Refining a minibinder against an anti-sigma factor antagonist

The target is an anti-sigma factor antagonist from Nonomuraea fuscirosea, or possibly one domain of it: MDDPEEMVCVVSMSVDGRAWIVQVHGFMDFRHAALLREQVDAVLRGAHVPVLIVDLSTVAFCDSSGLSALVYALRRCRNASTHLILTGVRGTQERWMTITGLSRIFDRRPNVTDALPAAAG

The starting binder has 69 residues and three helices: MNEEFEMKFLELLYDKLMNIENEEEQYEFLEKYFDFLEEKLEKFIESGGEGENFFEFLYEIYKEFLEEQ

Co-folded model of the target and the binder:
């Protein structure tokens, strides 16, 4: 039986190999924050890319633990010289980012297509 | 725990905002706070601060901001 409050991460790489994409579905909360951290760690241990996209467009709920996991992701990306971009920020995660001031820190784009790095000319 | 400091931070912030009736003044207050916070937050992230201490950091910085107003 599927739990409607579960969280699933889907990891893929952009066609040109320049971005990792971590798509988060469901509840990004205290029960699941560690999964997001683990996925970010795993991605950054893999092939280095200039951009990591964390797509939040299908996140149904986010609490402070979920937000803290995004801060973790930012720190990890900066240490790896990877640019973190959040996409699809809305609902509770947007509210949290606004009141904590993190809106000024995270690079946010409307969707994954807008976050993909430009093709080398 | 982030949950304990989350509550402290939110209570202190909303108490201040509820005492500002003018919406434009609320935005001005928040902009000043965010300007004060931004450099400190960048340093917190660079220093390897753990995510579970994030709201404790926010609470302490917000208190410092209020004292300097």

The site is mostly helical. It offers nonpolar side chains, including target V71, L74, W96, I99, L102 and I105, alongside the positive charges of target R75, R78 and R104. At the start, binder helix 1 lies against target S64 and W96, helix 2 runs from target R104 to R75, and helix 3 covers target V71 and T100.

All structures and binding outcomes here are computer predictions, with nothing measured at the bench. Each variant is compared with the parent, meaning the best design so far. Residues belong to the binder unless marked as the target's.

1. Consider L10→F/D35→H/L37→D. Does it raise, lower or preserve binding? Result: It is predicted to preserve it, and the parent stays. In helix 1, F10 keeps the leucine's contact with target W96 but loses target I99. In helix 2, H35 gives up a salt bridge to target R104, and D37 loses a faint contact with target T100 and G101. The binder shifts, bringing Y14, L17 and M18 onto the target, which may offset the losses.

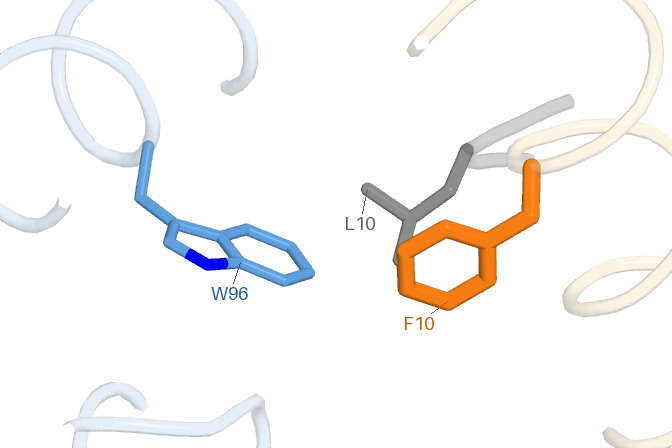
L10→F near target W96, with the old binder laid onto the new pose; in close-ups, old side chains are gray, new ones orange and target residues blue. The close-ups each come from a single predicted structure, whose polar contacts are dashed; only those that persist from model to model count as bonds in the text.

2. Is N2→D/E38→Y/G49→D a gain or a loss, in your view? Result: Seemingly a loss of predicted binding. The variant cannot be placed reliably on the target. N2 and G49 are loop residues that only graze it, whereas E38 in helix 2 forms a salt bridge with target R104. Tyrosine cannot supply that negative charge, a plausible cause, though the change is not isolated.

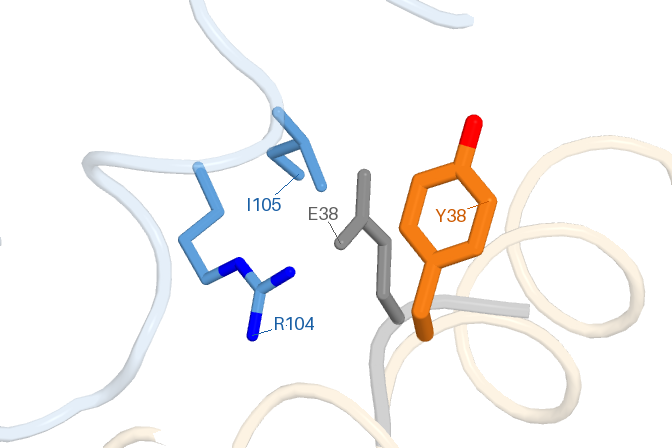
E38→Y beside target R104 and I105.

3. Can we make D35→R/L37→R/G48→N without losing binding? Result: No, predicted binding drops. No dependable pose emerges. The parent's D35 pairs with target R104, L37 lies near target T100 and G101, and loop residue G48 brushes target R75. Putting arginines on the stretch of helix 2 that faces a target arginine probably trades attraction for repulsion.

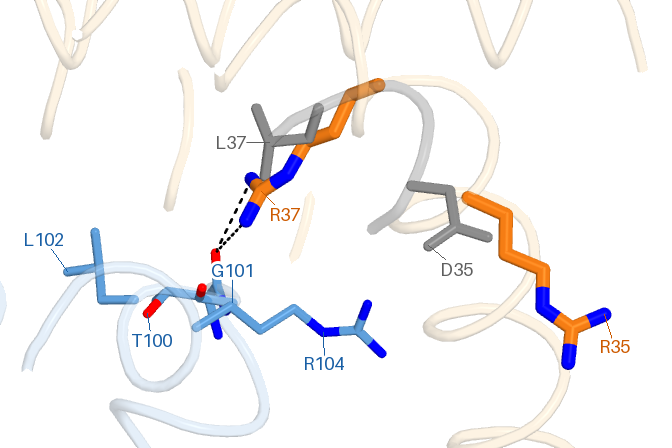
L37→R and D35→R with target T100, G101, L102 and R104.

4. Does F34→H/L41→N/L58→I make this a better binder? Result: No, a worse one by prediction. In the parent, F34 rests against target G101 and R104, L41 against target L102 and I105, and L58 in helix 3 against target T100. The variant's placement is uncertain. Asparagine is a poor chemical match for the greasy patch under L41, but any of these changes could contribute.

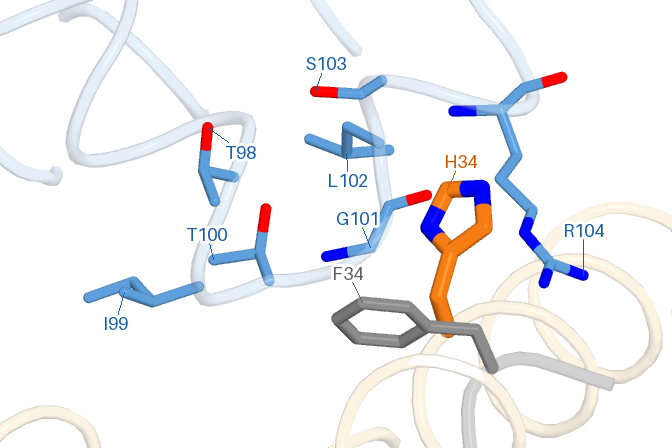
F34→H near target G101 and R104, with the variant laid onto the parent's pose.

5. Is D35→H/L37→A bad news for binding? Result: Yes, predicted binding suffers. The binder finds no convincing position. H35 removes an acidic partner of target R104, and A37 shortens a side chain that skims target T100 and G101. Since variant 1 tolerates H35 in different company, losing that salt bridge cannot be the whole explanation.

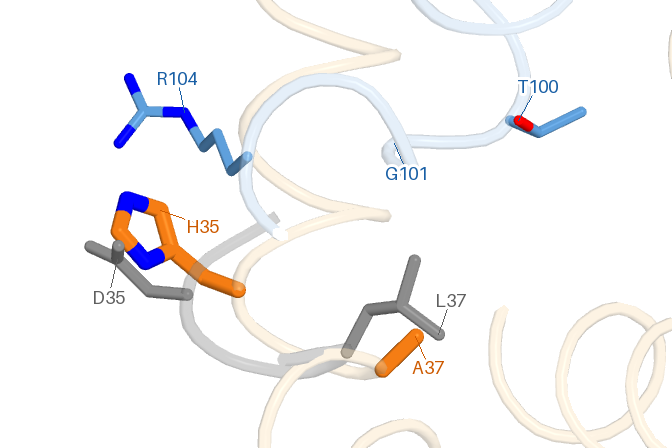
D35→H and L37→A with target T100, G101 and R104.

6. Take N2→H/E6→K. Does binding rise, fall or hold? Result: It falls in the prediction, and the pose is left unresolved. N2 has only a glancing contact with target S68, but E6 in helix 1 hydrogen-bonds to target S64 and leans against target W96. Lysine cannot accept a hydrogen bond as glutamate does, which makes it the likelier culprit.

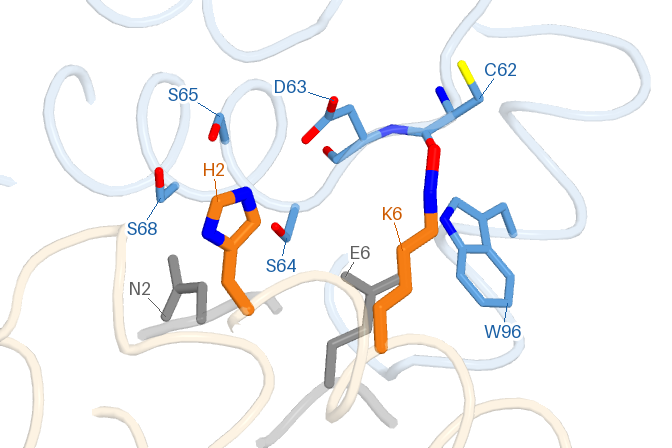
E6→K and N2→H near target D63, S64, S68 and W96.

7. Would you call N2→D/F34→L/G48→P a gain or a loss? Result: A predicted gain, and this variant becomes the parent. D2 turns a slight contact with target S68 into a hydrogen bond. L34 no longer covers target G101 as the phenylalanine did, but stays against target R104 and adds a backbone hydrogen bond to it. P48 has no lasting target contact, though proline may stiffen the loop, and nearby F44 now engages target R75. The credit cannot be divided among the changes.

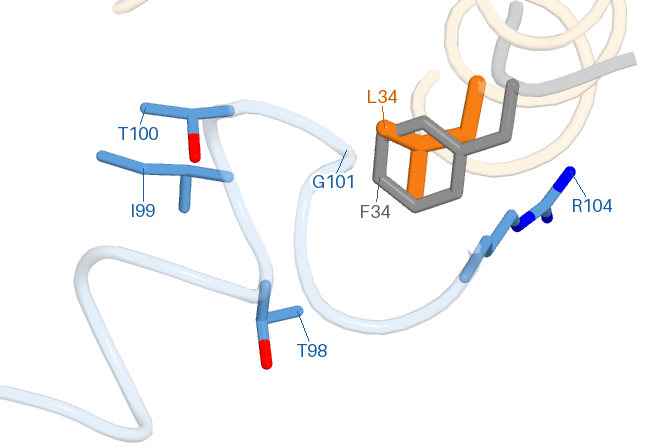
F34→L with target I99, T100, G101 and R104.

8. Can we introduce K16→E/S47→G/G49→I without losing binding? Result: Yes, predicted binding holds steady, and we keep the parent. Position 16 in helix 1 is off the interface either way. In the loop, G47 makes a backbone hydrogen bond to target R75, which the serine only brushed. I49 exchanges the glycine's backbone bond to that arginine for side-chain contact with target Y72, R75 and R76. The added contact brings no net benefit.

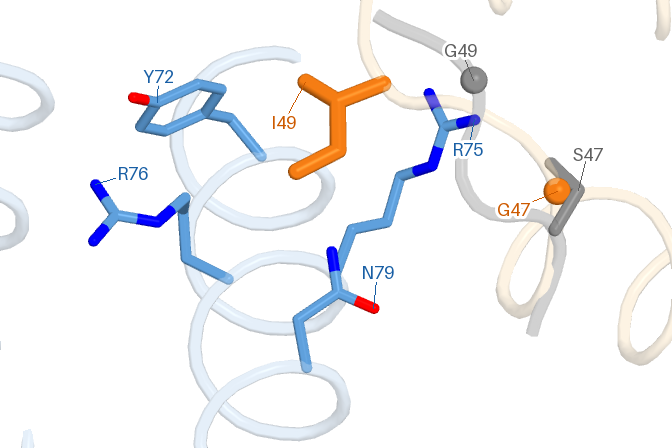
G49→I and S47→G near target Y72, R75 and R76.

9. Does D2→T/Y33→I/E38→Y improve the binder? Result: No, it is predicted to be far worse. There is no trustworthy pose to inspect. In the parent, D2 hydrogen-bonds to target S68, Y33 in helix 2 just reaches target I99, and E38 pairs with target R104. Y38 also appears in the weaker variant 2, strengthening the suspicion that this position needs its acid.

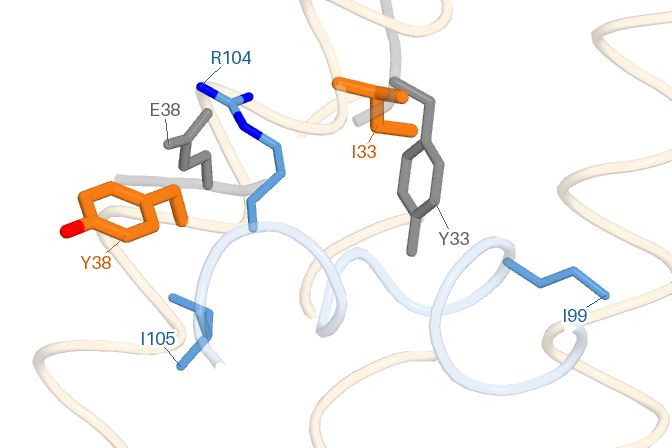
E38→Y and Y33→I with target I99, R104 and I105.

10. Does L37→Q/E50→P spell trouble? Result: No, predicted binding rises, and this is the new parent. Where leucine only skimmed target T100 and G101, Q37 hydrogen-bonds to the backbone of target T100. Glutamine's reach and neutral amide seem suited to this job, for which aspartate, arginine and alanine showed no aptitude in the earlier variants. Position 50 in the loop has no stable target contact before or after, yet proline could help by restricting motion, so Q37 cannot claim the gain alone.

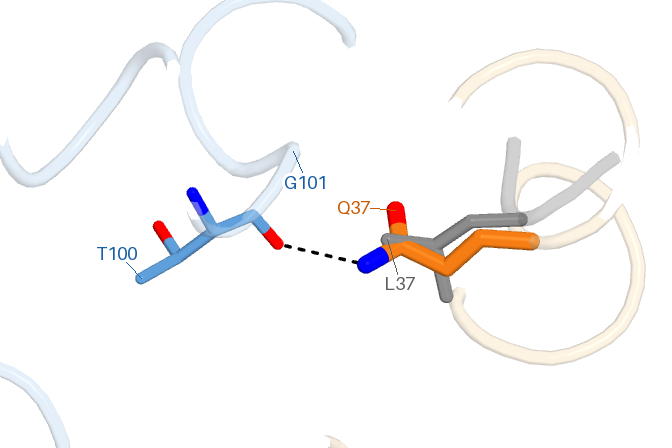
L37→Q beside target T100 and G101.

11. Consider E38→R/F44→W/L58→Q. Is binding raised, lowered or preserved? Result: Lowered, according to the prediction. R38 loses the salt bridge to target R104 and finds no other partner. W44, late in helix 2, grazes target V71 just as the phenylalanine does. Q58 stays against target T100 and even adds a hydrogen bond to its backbone. The charge reversal is the leading suspect, in keeping with the other changes at position 38.

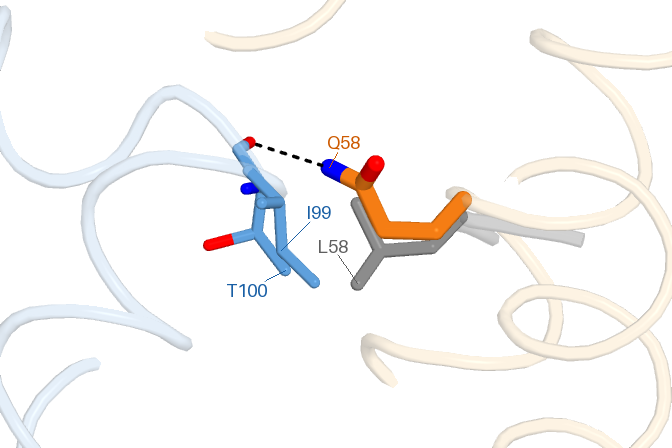
L58→Q near target I99 and T100.

12. What is your verdict on I45→N, gain or loss? Result: A large predicted loss. I45 in helix 2 nestles among target L74, R75 and I105, and with asparagine there the binder has no reliable placement. This single change suggests that the patch needs a nonpolar partner: a buried amide would give up water without finding good hydrogen bonds in return.

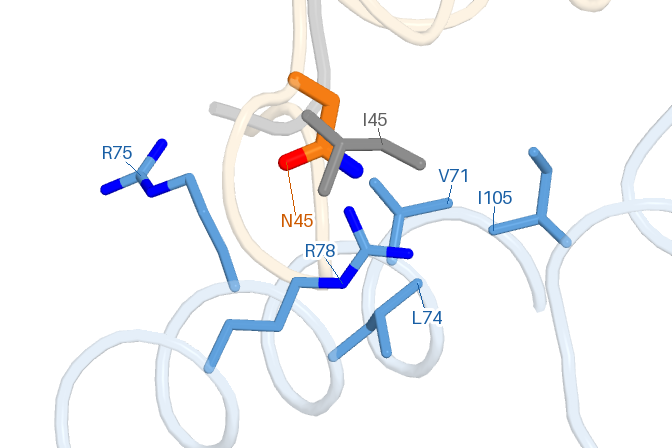
I45→N among target V71, L74, R75, R78 and I105, with the variant laid onto the parent's pose.

13. Can we make E52→S and keep our binding? Result: Yes, it is expected to hold steady, and the parent is unchanged. Loop residue E52 only brushes target R75, and serine makes no persistent contact. An acid near an arginine evidently need not contribute much when the two hardly engage.

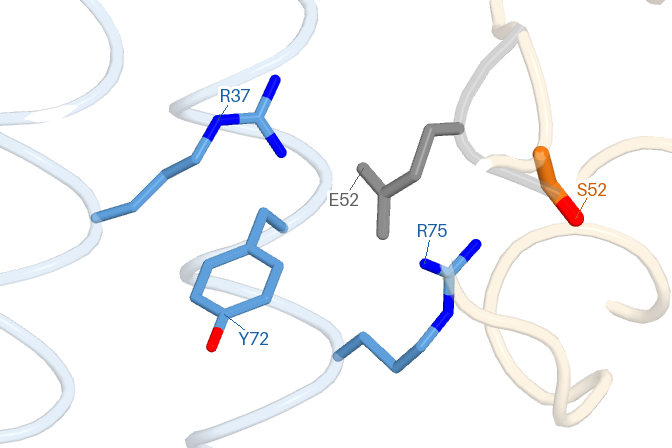
E52→S near target R37, Y72 and R75.

14. Does F5→D make a better binder? Result: Yes, a far better one by prediction, and it becomes the parent. Neither side chain at this helix 1 position holds any contact with the target. Elsewhere, M7 settles against target D63 and S64, while D2 loses its bond to target S68 and E3 comes close to the like-charged target D63. These contacts do not explain so large a gain. Aspartate may favor the start of the helix, or removing the phenylalanine may let the helix sit differently.

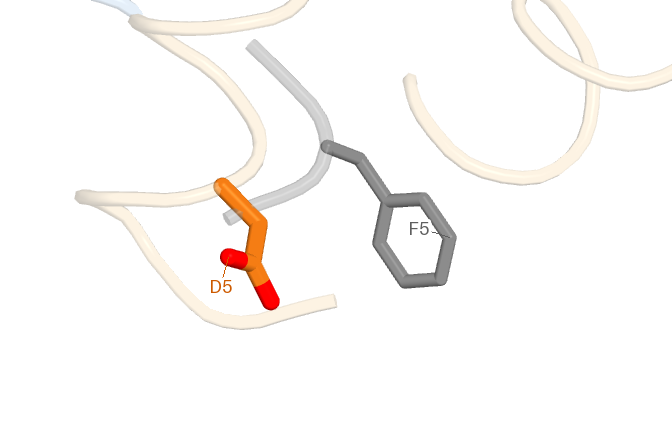
F5→D, with no target residue close enough to be drawn.

15. Is E6→A/F44→W bad news? Result: Yes, predicted binding suffers. A6 cannot make the glutamate's hydrogen bond to target S64 and only grazes the surface, while M7 comes away from target D63. W44 loses the phenylalanine's contact and backbone hydrogen bond with target R75, just reaching target V71. The effect at position 6 echoes variant 6, though both variants carry another change.

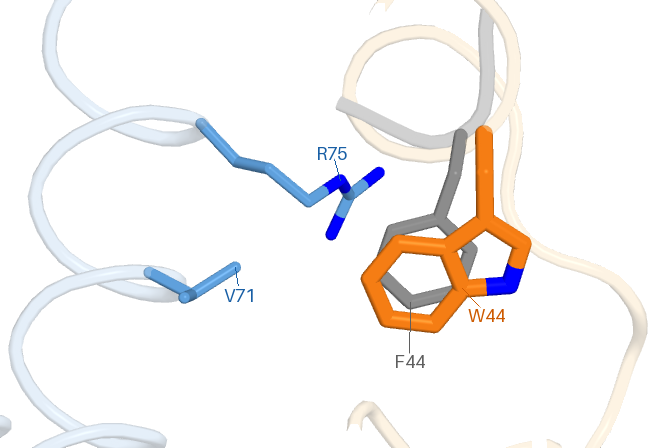
F44→W near target V71 and R75.

16. Now take S47→Y. Does it raise, lower or preserve binding? Result: It lowers predicted binding sharply. In this parent, S47 holds target R75 through both backbone and side-chain hydrogen bonds, and tyrosine keeps neither. Glycine was tolerated here in variant 8, on an earlier parent, and made a backbone bond. The likely requirement is therefore a small residue that lets the loop approach the arginine.

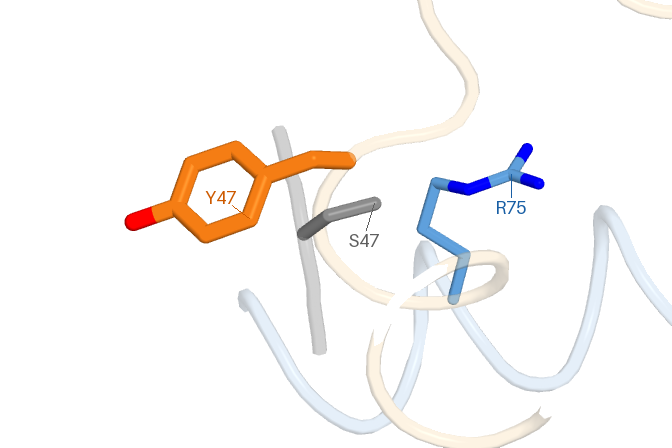
S47→Y beside target R75.

17. Do you expect a gain or a loss from L10→F/E11→F/L34→M? Result: A large loss is predicted. F10 keeps target W96 but trades target S64 for T100, and F11 loses the glutamate's faint contact with target W96. M34 spreads over target I99, T100, G101 and R104 but lacks the leucine's backbone hydrogen bond. E3 and M7 also lose contacts, so helix 1 may be displaced. F10 was tolerated in variant 1, and no single change can be blamed.

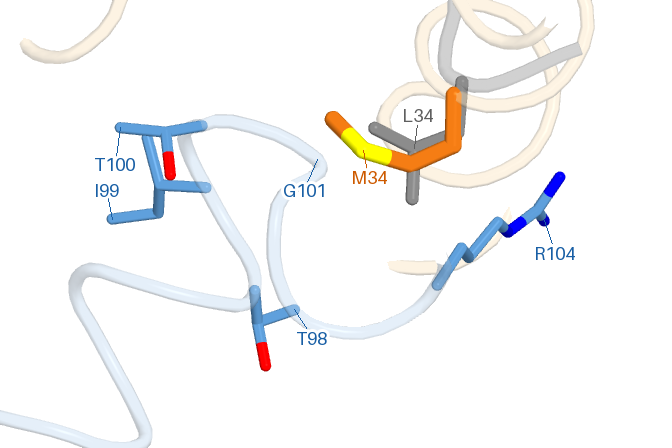
L34→M with target I99, T100, G101 and R104.

18. Can we make F44→W by itself without losing binding? Result: Yes, predicted binding is about the same, and the parent stays. Tryptophan keeps the backbone hydrogen bond to target R75 while its ring lies against target V71 instead. Either aromatic seems to serve. That points to E6→A, alone or in combination with W44, as the source of the loss in variant 15.

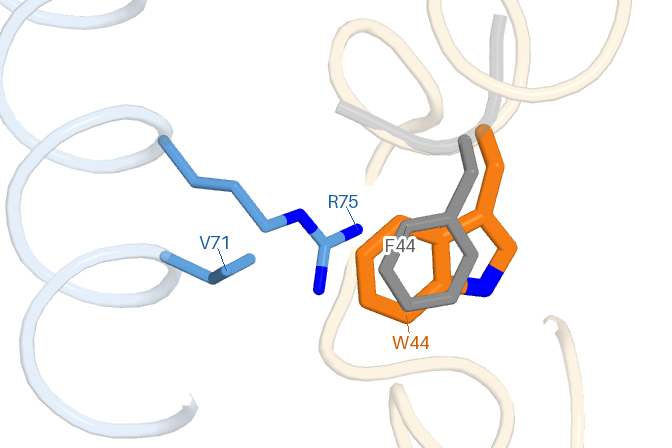
F44→W with target V71 and R75.

The best design is variant 14, which carries N2→D/F5→D/F34→L/L37→Q/G48→P/E50→P. It is predicted to bind far better than the start, with a confidently modelled interface: MDEEDEMKFLELLYDKLMNIENEEEQYEFLEKYLDFQEEKLEKFIESPGPGENFFEFLYEIYKEFLEEQ

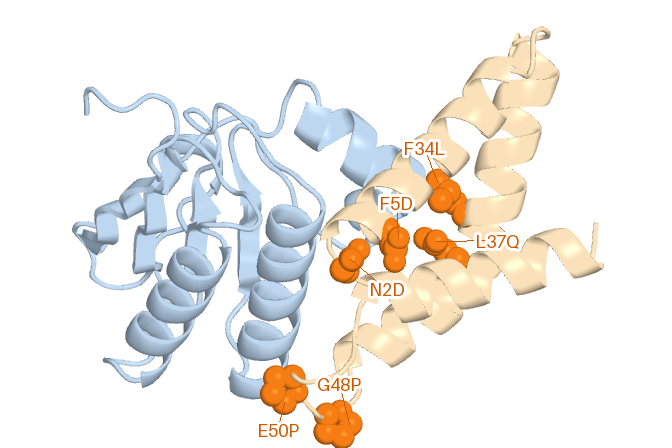
The whole final complex, with the target pale blue, the binder pale orange and the side chains that differ from the start as orange spheres.

What does this target want from a binder? The predictions favor a nonpolar center flanked by acids that meet the target's arginines. I45, against target L74, R75 and R78, has the clearest case for staying nonpolar. L41, F54, F55 and L58 complete the center, though none is tested alone. E31, D35 and E38 pair with target R104, and E42 and E46 with target R78. Among these, the evidence for keeping an acid is strongest at position 38.

Around that center, the predictions favor E6 bonding to target S64, with M7 and L10 against target W96, and a small residue at 47 beside target R75. L34 at target R104 and Q37 at the backbone of target T100 each arrive in improved variants, together with other changes. Position 44 accepts phenylalanine or tryptophan. Aspartate at position 5 gives the largest predicted gain without touching the target, so positions outside the interface deserve attention too.

The predictions argue against positive charge facing target R104, a polar residue at 45, bulk at 47 and removal of the glutamate at 6. They give no reason to add contacts for their own sake.